# Substitutions in a minibinder against an HPr-rel-A system PqqD family peptide chaperone

The target was a bacterial HPr-rel-A system PqqD family peptide chaperone, possibly a single domain of it.

Target sequence: MKINPNLAINDTGFAFDPMTGHSYTLNSVALEIVQRLKQGQTEEEIATGLADEFDADPVIILKDLLDFIEILRNYELLEHE

Starting binder sequence: QNPPPGGGPLSPIAIKSEEIMKEILKQDVNFLKELLKEGIITEEEFKIYYNRAYERKEADFLEYKRLAQ

All structures and binding effects described here were computed, not measured in a laboratory.

## The binder's strand and the loop before it

The first candidate had isoleucine in place of the binder's Pro12, and predicted binding was greatly reduced. This strand proline had rested against the target's Tyr24 and Tyr75, and the candidate could not be placed reliably. The compact ring may suit these aromatic residues better than a branched chain does.

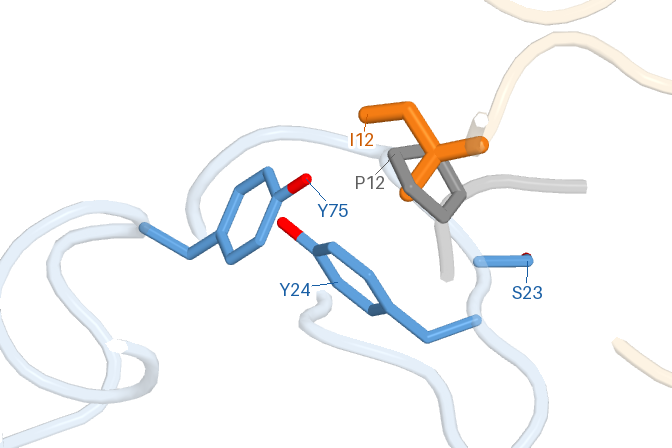
Isoleucine in place of Pro12, overlaid on the earlier pose near Ser23, Tyr24 and Tyr75, with the old side chain gray, the new one orange and target residues blue. In every panel, a dashed line is a polar contact in that particular model; the discussion ignores those that don't recur across predictions.

With glutamine in place of both Pro9 and Ala53, predicted affinity turned out far lower. Pro9 had touched the target's Phe68 and Ile71, and Ala53 its Phe16. Polar amides may have suited these nonpolar contacts poorly, but no dependable structure emerged.

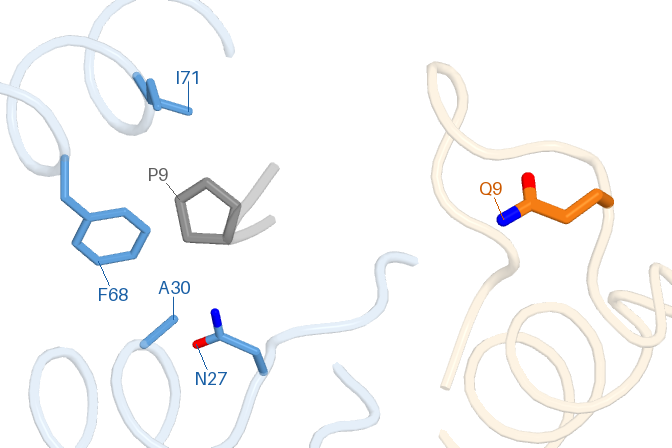
Glutamine in place of Pro9, overlaid on the earlier pose near target Asn27, Phe68 and Ile71.

Tryptophan in place of Pro9 and tyrosine in place of Leu32 sent predicted affinity sharply down. Leu32, in the first helix, had also leaned on target Phe16. Either large ring might have crowded the interface, though the arrangement was uncertain.

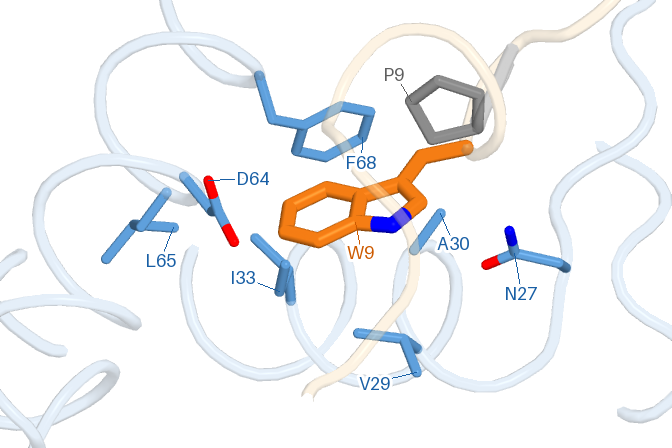
Tryptophan in place of Pro9, near target Asn27, Ile33 and Phe68.

In simulations, a candidate with isoleucine in place of Leu10, aspartate in place of Ile13 and threonine in place of Ile24 was predicted to bind less favorably than the running best, with no reliable placement. Leu10 had nestled among target Tyr24, Leu26, Tyr75 and Leu77. Both original isoleucines had touched target Phe14, which their polar replacements may have covered poorly.

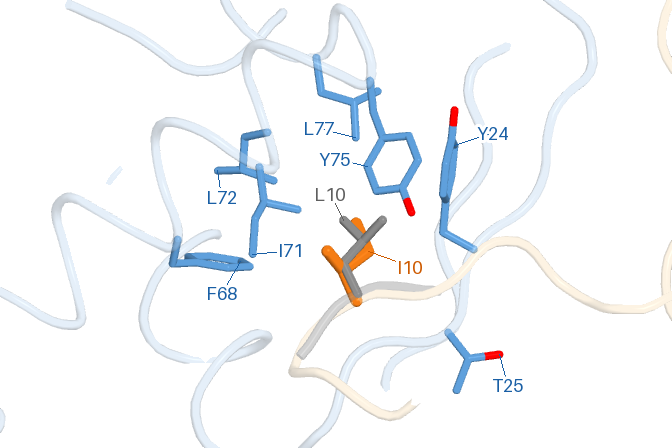
Isoleucine in place of Leu10, near target Tyr24, Tyr75 and Leu77.

For serine in place of Leu10 with phenylalanine in place of Pro12, the modelled interface bound far worse and its geometry was doubtful. Serine would probably underfill the leucine's hydrophobic pocket, while phenylalanine might crowd target Tyr24 and Tyr75.

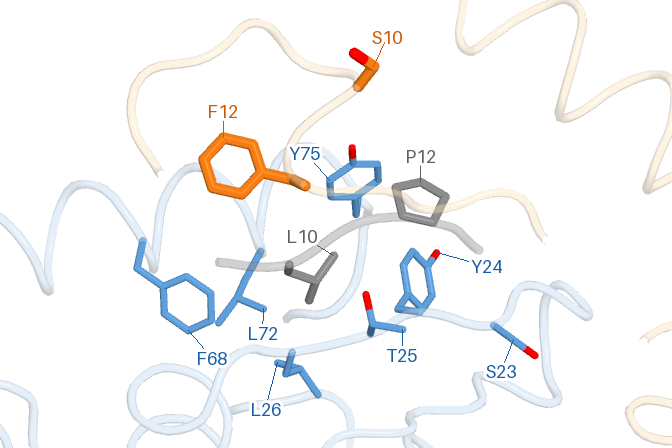
Serine in place of Leu10 and phenylalanine in place of Pro12, overlaid on the earlier pose near target Tyr24, Leu26 and Tyr75.

## The helices and the amino-terminal segment

Following substitution of arginine in place of Asp28 and asparagine in place of Arg52, predicted binding was much weakened. Asp28 had hydrogen-bonded to target Ser23, and Arg52 to the backbone of target Met19. Reversing one charge and shortening the other side chain could have broken both bonds, although no trustworthy structure confirmed this. The starting design remained the running best.

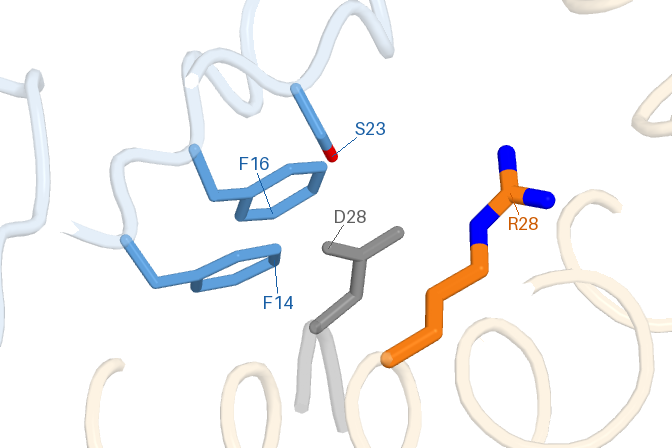
Arginine in place of Asp28, near target Phe14, Phe16 and Ser23.

With isoleucine in place of Leu10 and phenylalanine in place of Leu35, computed affinity turned out higher. Ile10 kept target Tyr24, Leu26 and Tyr75, while exchanging Leu77 for Phe68 and Leu72. Phe35 reached target Ala8, whereas the leucine had made no lasting contact. Either gain in nonpolar packing could have helped, and both substitutions were carried forward. The earlier setback involving Ile10 therefore probably arose from its companions.

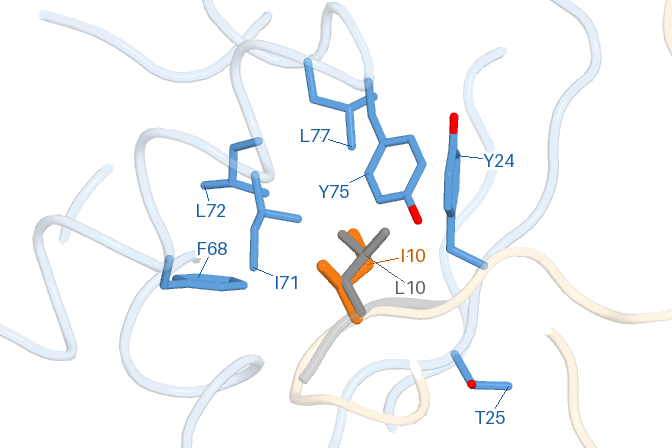
Isoleucine in place of Leu10, near target Tyr24, Phe68, Leu72 and Tyr75.

Valine in place of Pro5 and aspartate in place of Pro9 moved predicted affinity up. Unlike the proline, Val5 engaged the target, touching Ile61 and bonding through its backbone to Asp64. Asp9 gave up target Phe68, but kept the backbone pairing with Asn27 and added a hydrogen bond there. Removing proline frees a backbone amide, although that alone could not explain the gain, given the earlier results at position 9. This candidate became the running best.

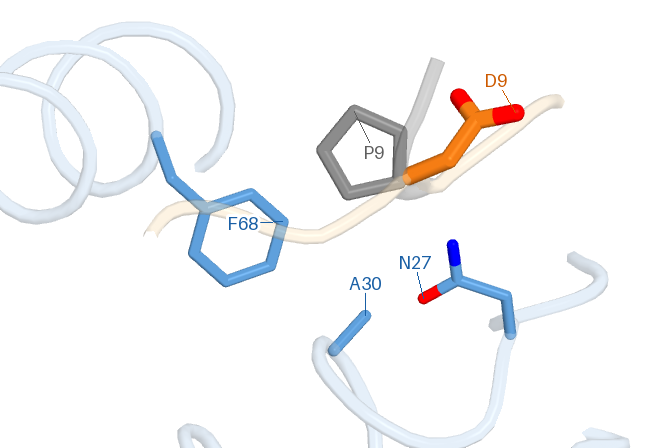
Aspartate in place of Pro9, near target Asn27, Ala30 and Phe68.

In simulations, the candidate with leucine in place of Ala53 and tyrosine in place of Arg56 was computed to bind far less favorably than the running best and gave no convincing complex. These second-helix residues had lain against target Phe16 and against Gly21 and His22, respectively. As with glutamine earlier, position 53 may have lacked room.

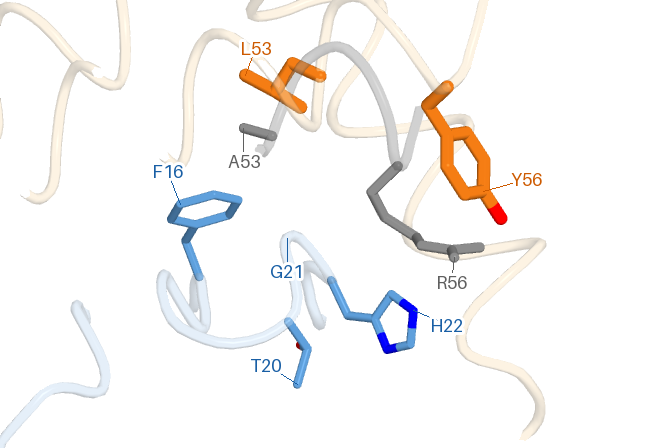
Leucine in place of Ala53 and tyrosine in place of Arg56, near target Phe16, Gly21 and His22.

For threonine in place of Gly8 with arginine in place of Lys57, the interface was predicted to bind much worse, and its structure was unresolved. Gly8 had only grazed the target. Lys57 had hydrogen-bonded to target Ser23 and the Gly21 backbone, a geometry that arginine's broader tip might not reproduce.

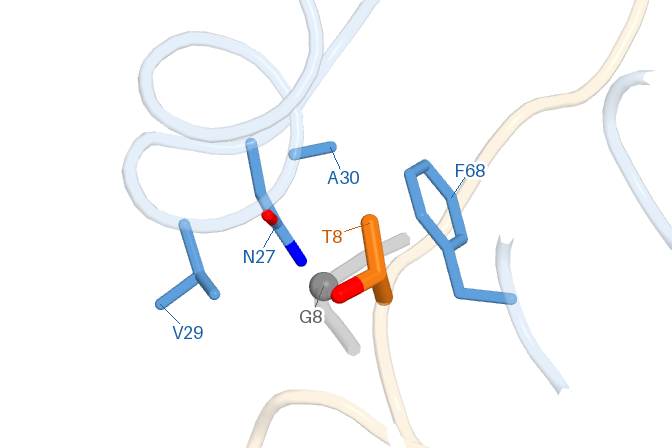
Threonine in place of Gly8, near target Asn27, Val29 and Phe68.

Following introduction of lysine in place of Pro3, leucine in place of Gly6 and alanine in place of Leu32, predicted binding fell steeply, without a dependable placement. Pro3 had scarcely met the target, but Gly6 had bonded through its backbone to target Asp64. Leucine may have restricted that loop, and alanine may have fallen short of target Phe16.

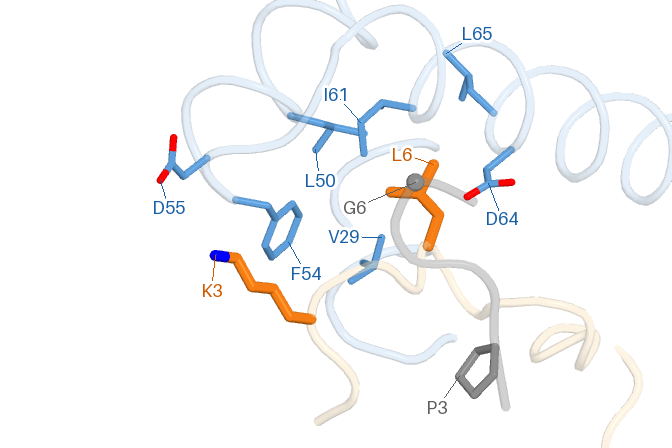
Lysine in place of Pro3 and leucine in place of Gly6, near target Phe54, Ile61 and Asp64.

With tyrosine in place of both Asp28 and Phe35, expected affinity was far lower and the binding mode uncertain. The first substitution removed the carboxylate that had bonded to target Ser23, and the second added a hydroxyl to the ring that had touched target Ala8. Either could have been costly.

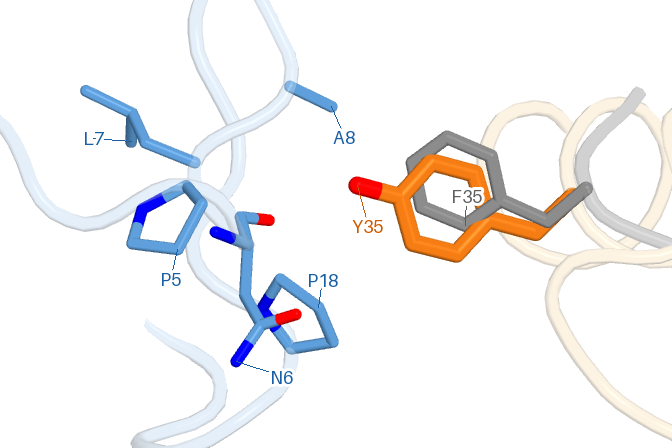
Tyrosine in place of Phe35, overlaid on the earlier pose near target Asn6, Ala8 and Pro18.

## The strand and its flanking contacts

Isoleucine in place of Val5 and phenylalanine in place of Ile10 brought predicted affinity sharply down. Phe10 kept the pocket contacts and added target Ile71 and a backbone hydrogen bond to Tyr75, while Ile5 moved from target Ile61 toward Val29, Ile33 and Phe68. The binder shifted, and Asp9 traded its bonds to target Asn27 for backbone pairing with Thr25. The extra bulk may have displaced the strand, outweighing the new contacts.

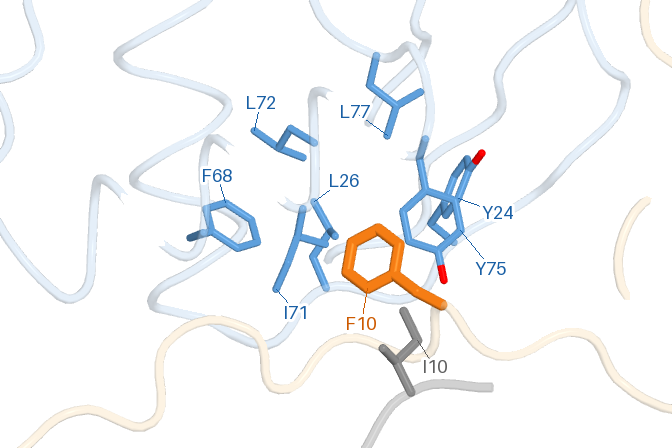
Phenylalanine in place of Ile10, with the old binder overlaid on the new pose, near target Tyr24, Phe68, Ile71 and Tyr75.

In simulations, the candidate with arginine in place of Ile13 and methionine in place of Ile24 was predicted to bind much less favorably than the running best and could not be positioned with confidence. Ile13 had paired with the target's Ser23 backbone and touched Phe14, Tyr24 and Thr25. As with aspartate, a charge may have been unwelcome there.

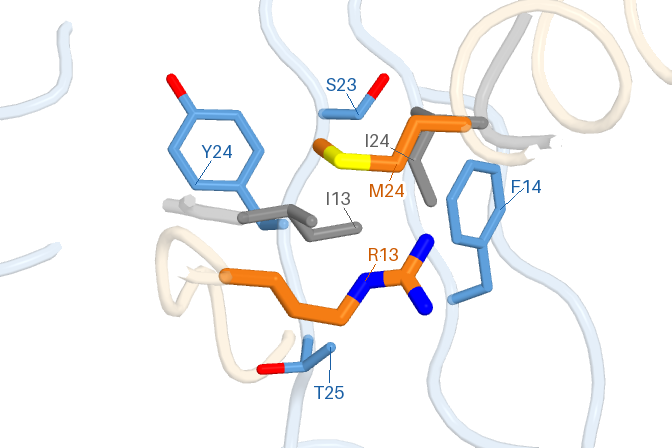
Arginine in place of Ile13 and methionine in place of Ile24, overlaid on the earlier pose near target Phe14, Ser23 and Tyr24.

For arginine in place of Pro4 with tyrosine in place of Ser11, the modelled interface bound about as well as before. Position 4 still touched target Asp64, and position 11 still paired with target Thr25 through its backbone, perhaps explaining the tolerance. Asp9 gained a hydrogen bond to target Asn27, but the running best was retained.

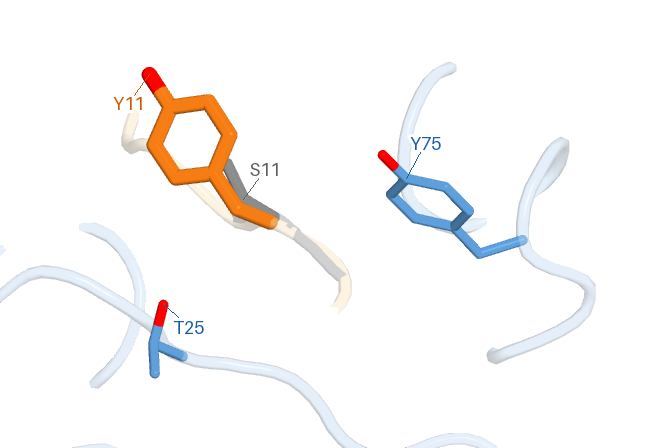
Tyrosine in place of Ser11, near target Thr25 and Tyr75.

Following substitution of glutamate in place of Gly7, leucine in place of Phe31 and arginine in place of Lys57, predicted binding was greatly reduced, with no credible placement. Phe31 had spanned target Ala8, Ile9, Asn10, Phe14 and Phe16, a surface that leucine might cover incompletely. Glutamate also put a charge where glycine had brushed target Asp64, and Arg57 again risked the lysine's hydrogen bonds.

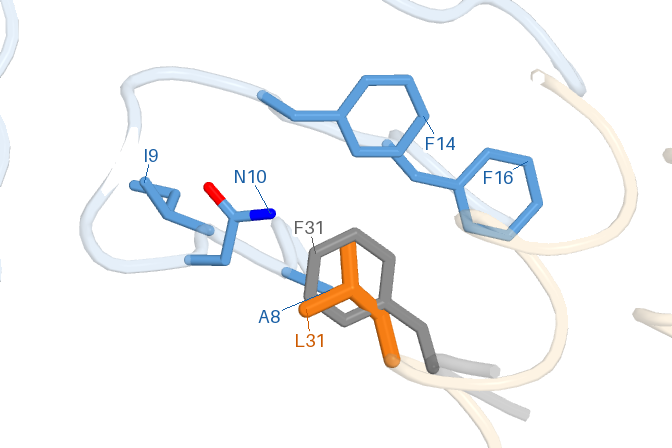
Leucine in place of Phe31, near target Ala8, Phe14 and Phe16.

With valine in place of Ile13 alone, predicted affinity turned out higher. Valine kept the backbone pairing with target Ser23 and the packing against Ser23 and Tyr24, while contact with Phe14 and Thr25 lessened. The contacts did not explain the gain, although a smaller branched residue may have fitted more easily. Val13 was carried forward.

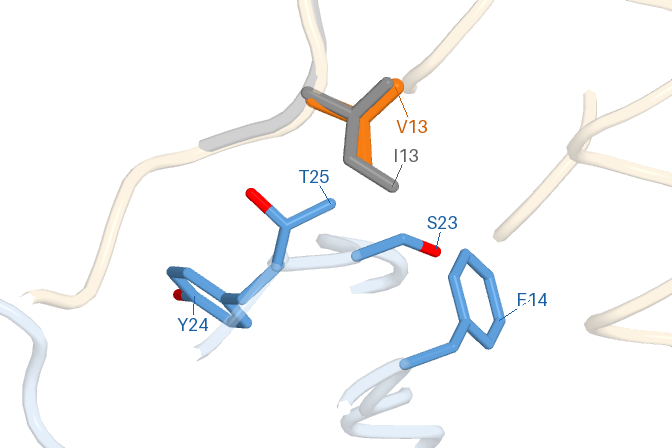
Valine in place of Ile13, near target Phe14, Ser23 and Tyr24.

Threonine in place of Pro3, isoleucine in place of Val13 and leucine in place of Asp28 pushed predicted affinity far down. Position 3 stayed clear of the target, and Ile13 regained its former contacts. Leu28 still touched target Phe16 but lost the hydrogen bond to Ser23. That loss and the reversal at position 13 plausibly outweighed new bonds from Gly6 to target Asp64 and from Arg52 to target Pro18.

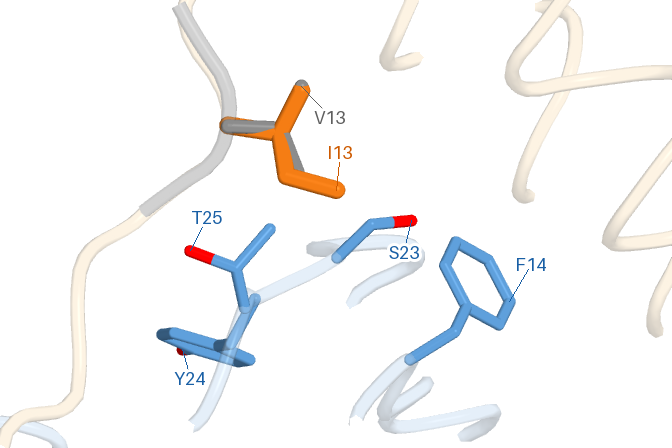
Isoleucine in place of Val13, near target Phe14, Tyr24 and Thr25.

In simulations, the candidate with methionine in place of Gly8, valine in place of Ile24 and glutamine in place of Leu62 was predicted to bind more favorably than the running best, and all three substitutions were kept. Met8 settled against target Ile33, Asp64, Leu65 and Phe68, perhaps reaching a largely nonpolar surface that glycine and threonine could not fill. Val24 still touched target Phe14, and position 62 stayed outside the interface. Gly7 gained a backbone hydrogen bond to target Asn27, while Val5 lost contact with target Phe54 and Gly6 its pairing with Leu65. Met8 was the likeliest contributor, but was not tested alone.

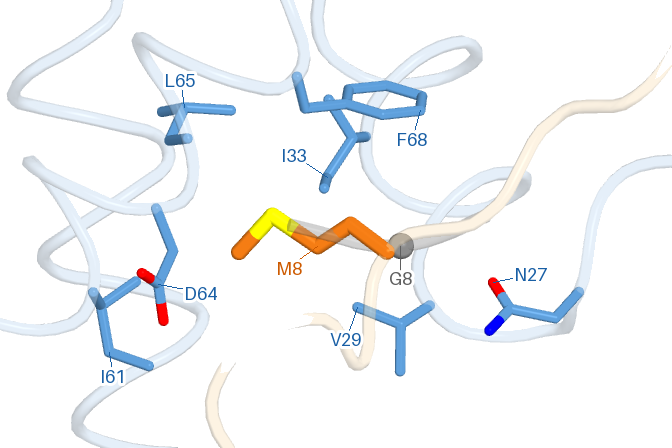
Methionine in place of Gly8, near target Ile33, Asp64, Leu65 and Phe68.

## The interface as a whole

This last candidate was the best overall, with a confidently modelled interface and far better predicted binding than the start. It carried Val5, Met8, Asp9, Ile10, Val13, Val24, Phe35 and Gln62.

Final binder sequence: QNPPVGGMDISPVAIKSEEIMKEVLKQDVNFLKEFLKEGIITEEEFKIYYNRAYERKEADFQEYKRLAQ

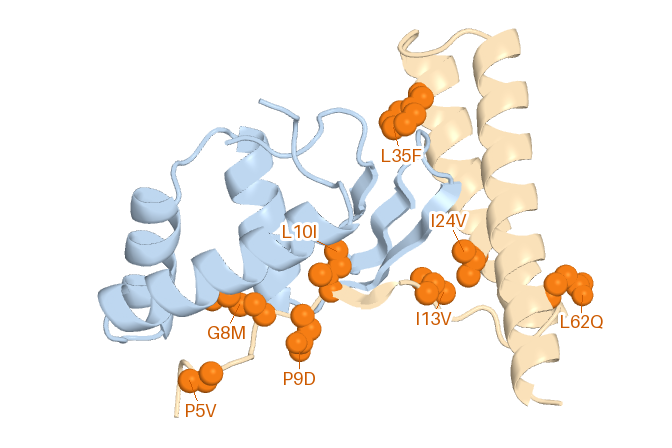
The final complex, with the target pale blue, the binder pale orange and side chains that differ from the start as orange spheres.

The predictions favored a binder whose backbone at positions 9, 11 and 13 paired with target Asn27, Thr25 and Ser23. Along this segment they favored a long, flexible nonpolar residue at 8, aspartate at 9, isoleucine in the hydrophobic pocket at 10, proline against the target's tyrosines at 12 and valine at 13. In the helices, the best design covered the target's Ala8, Phe14 and Phe16 with Val24, Phe31, Leu32, Phe35 and a small Ala53, while Asp28, Arg52 and Lys57 supplied hydrogen bonds to target Met19, Gly21 and Ser23.

The predictions disfavored replacing Pro12, Asp28 or Lys57, placing a polar or aromatic residue at 10, charging position 13 and enlarging position 53. Only the preferences at 12 and 13 had support from single substitutions; the rest were inferred from combinations.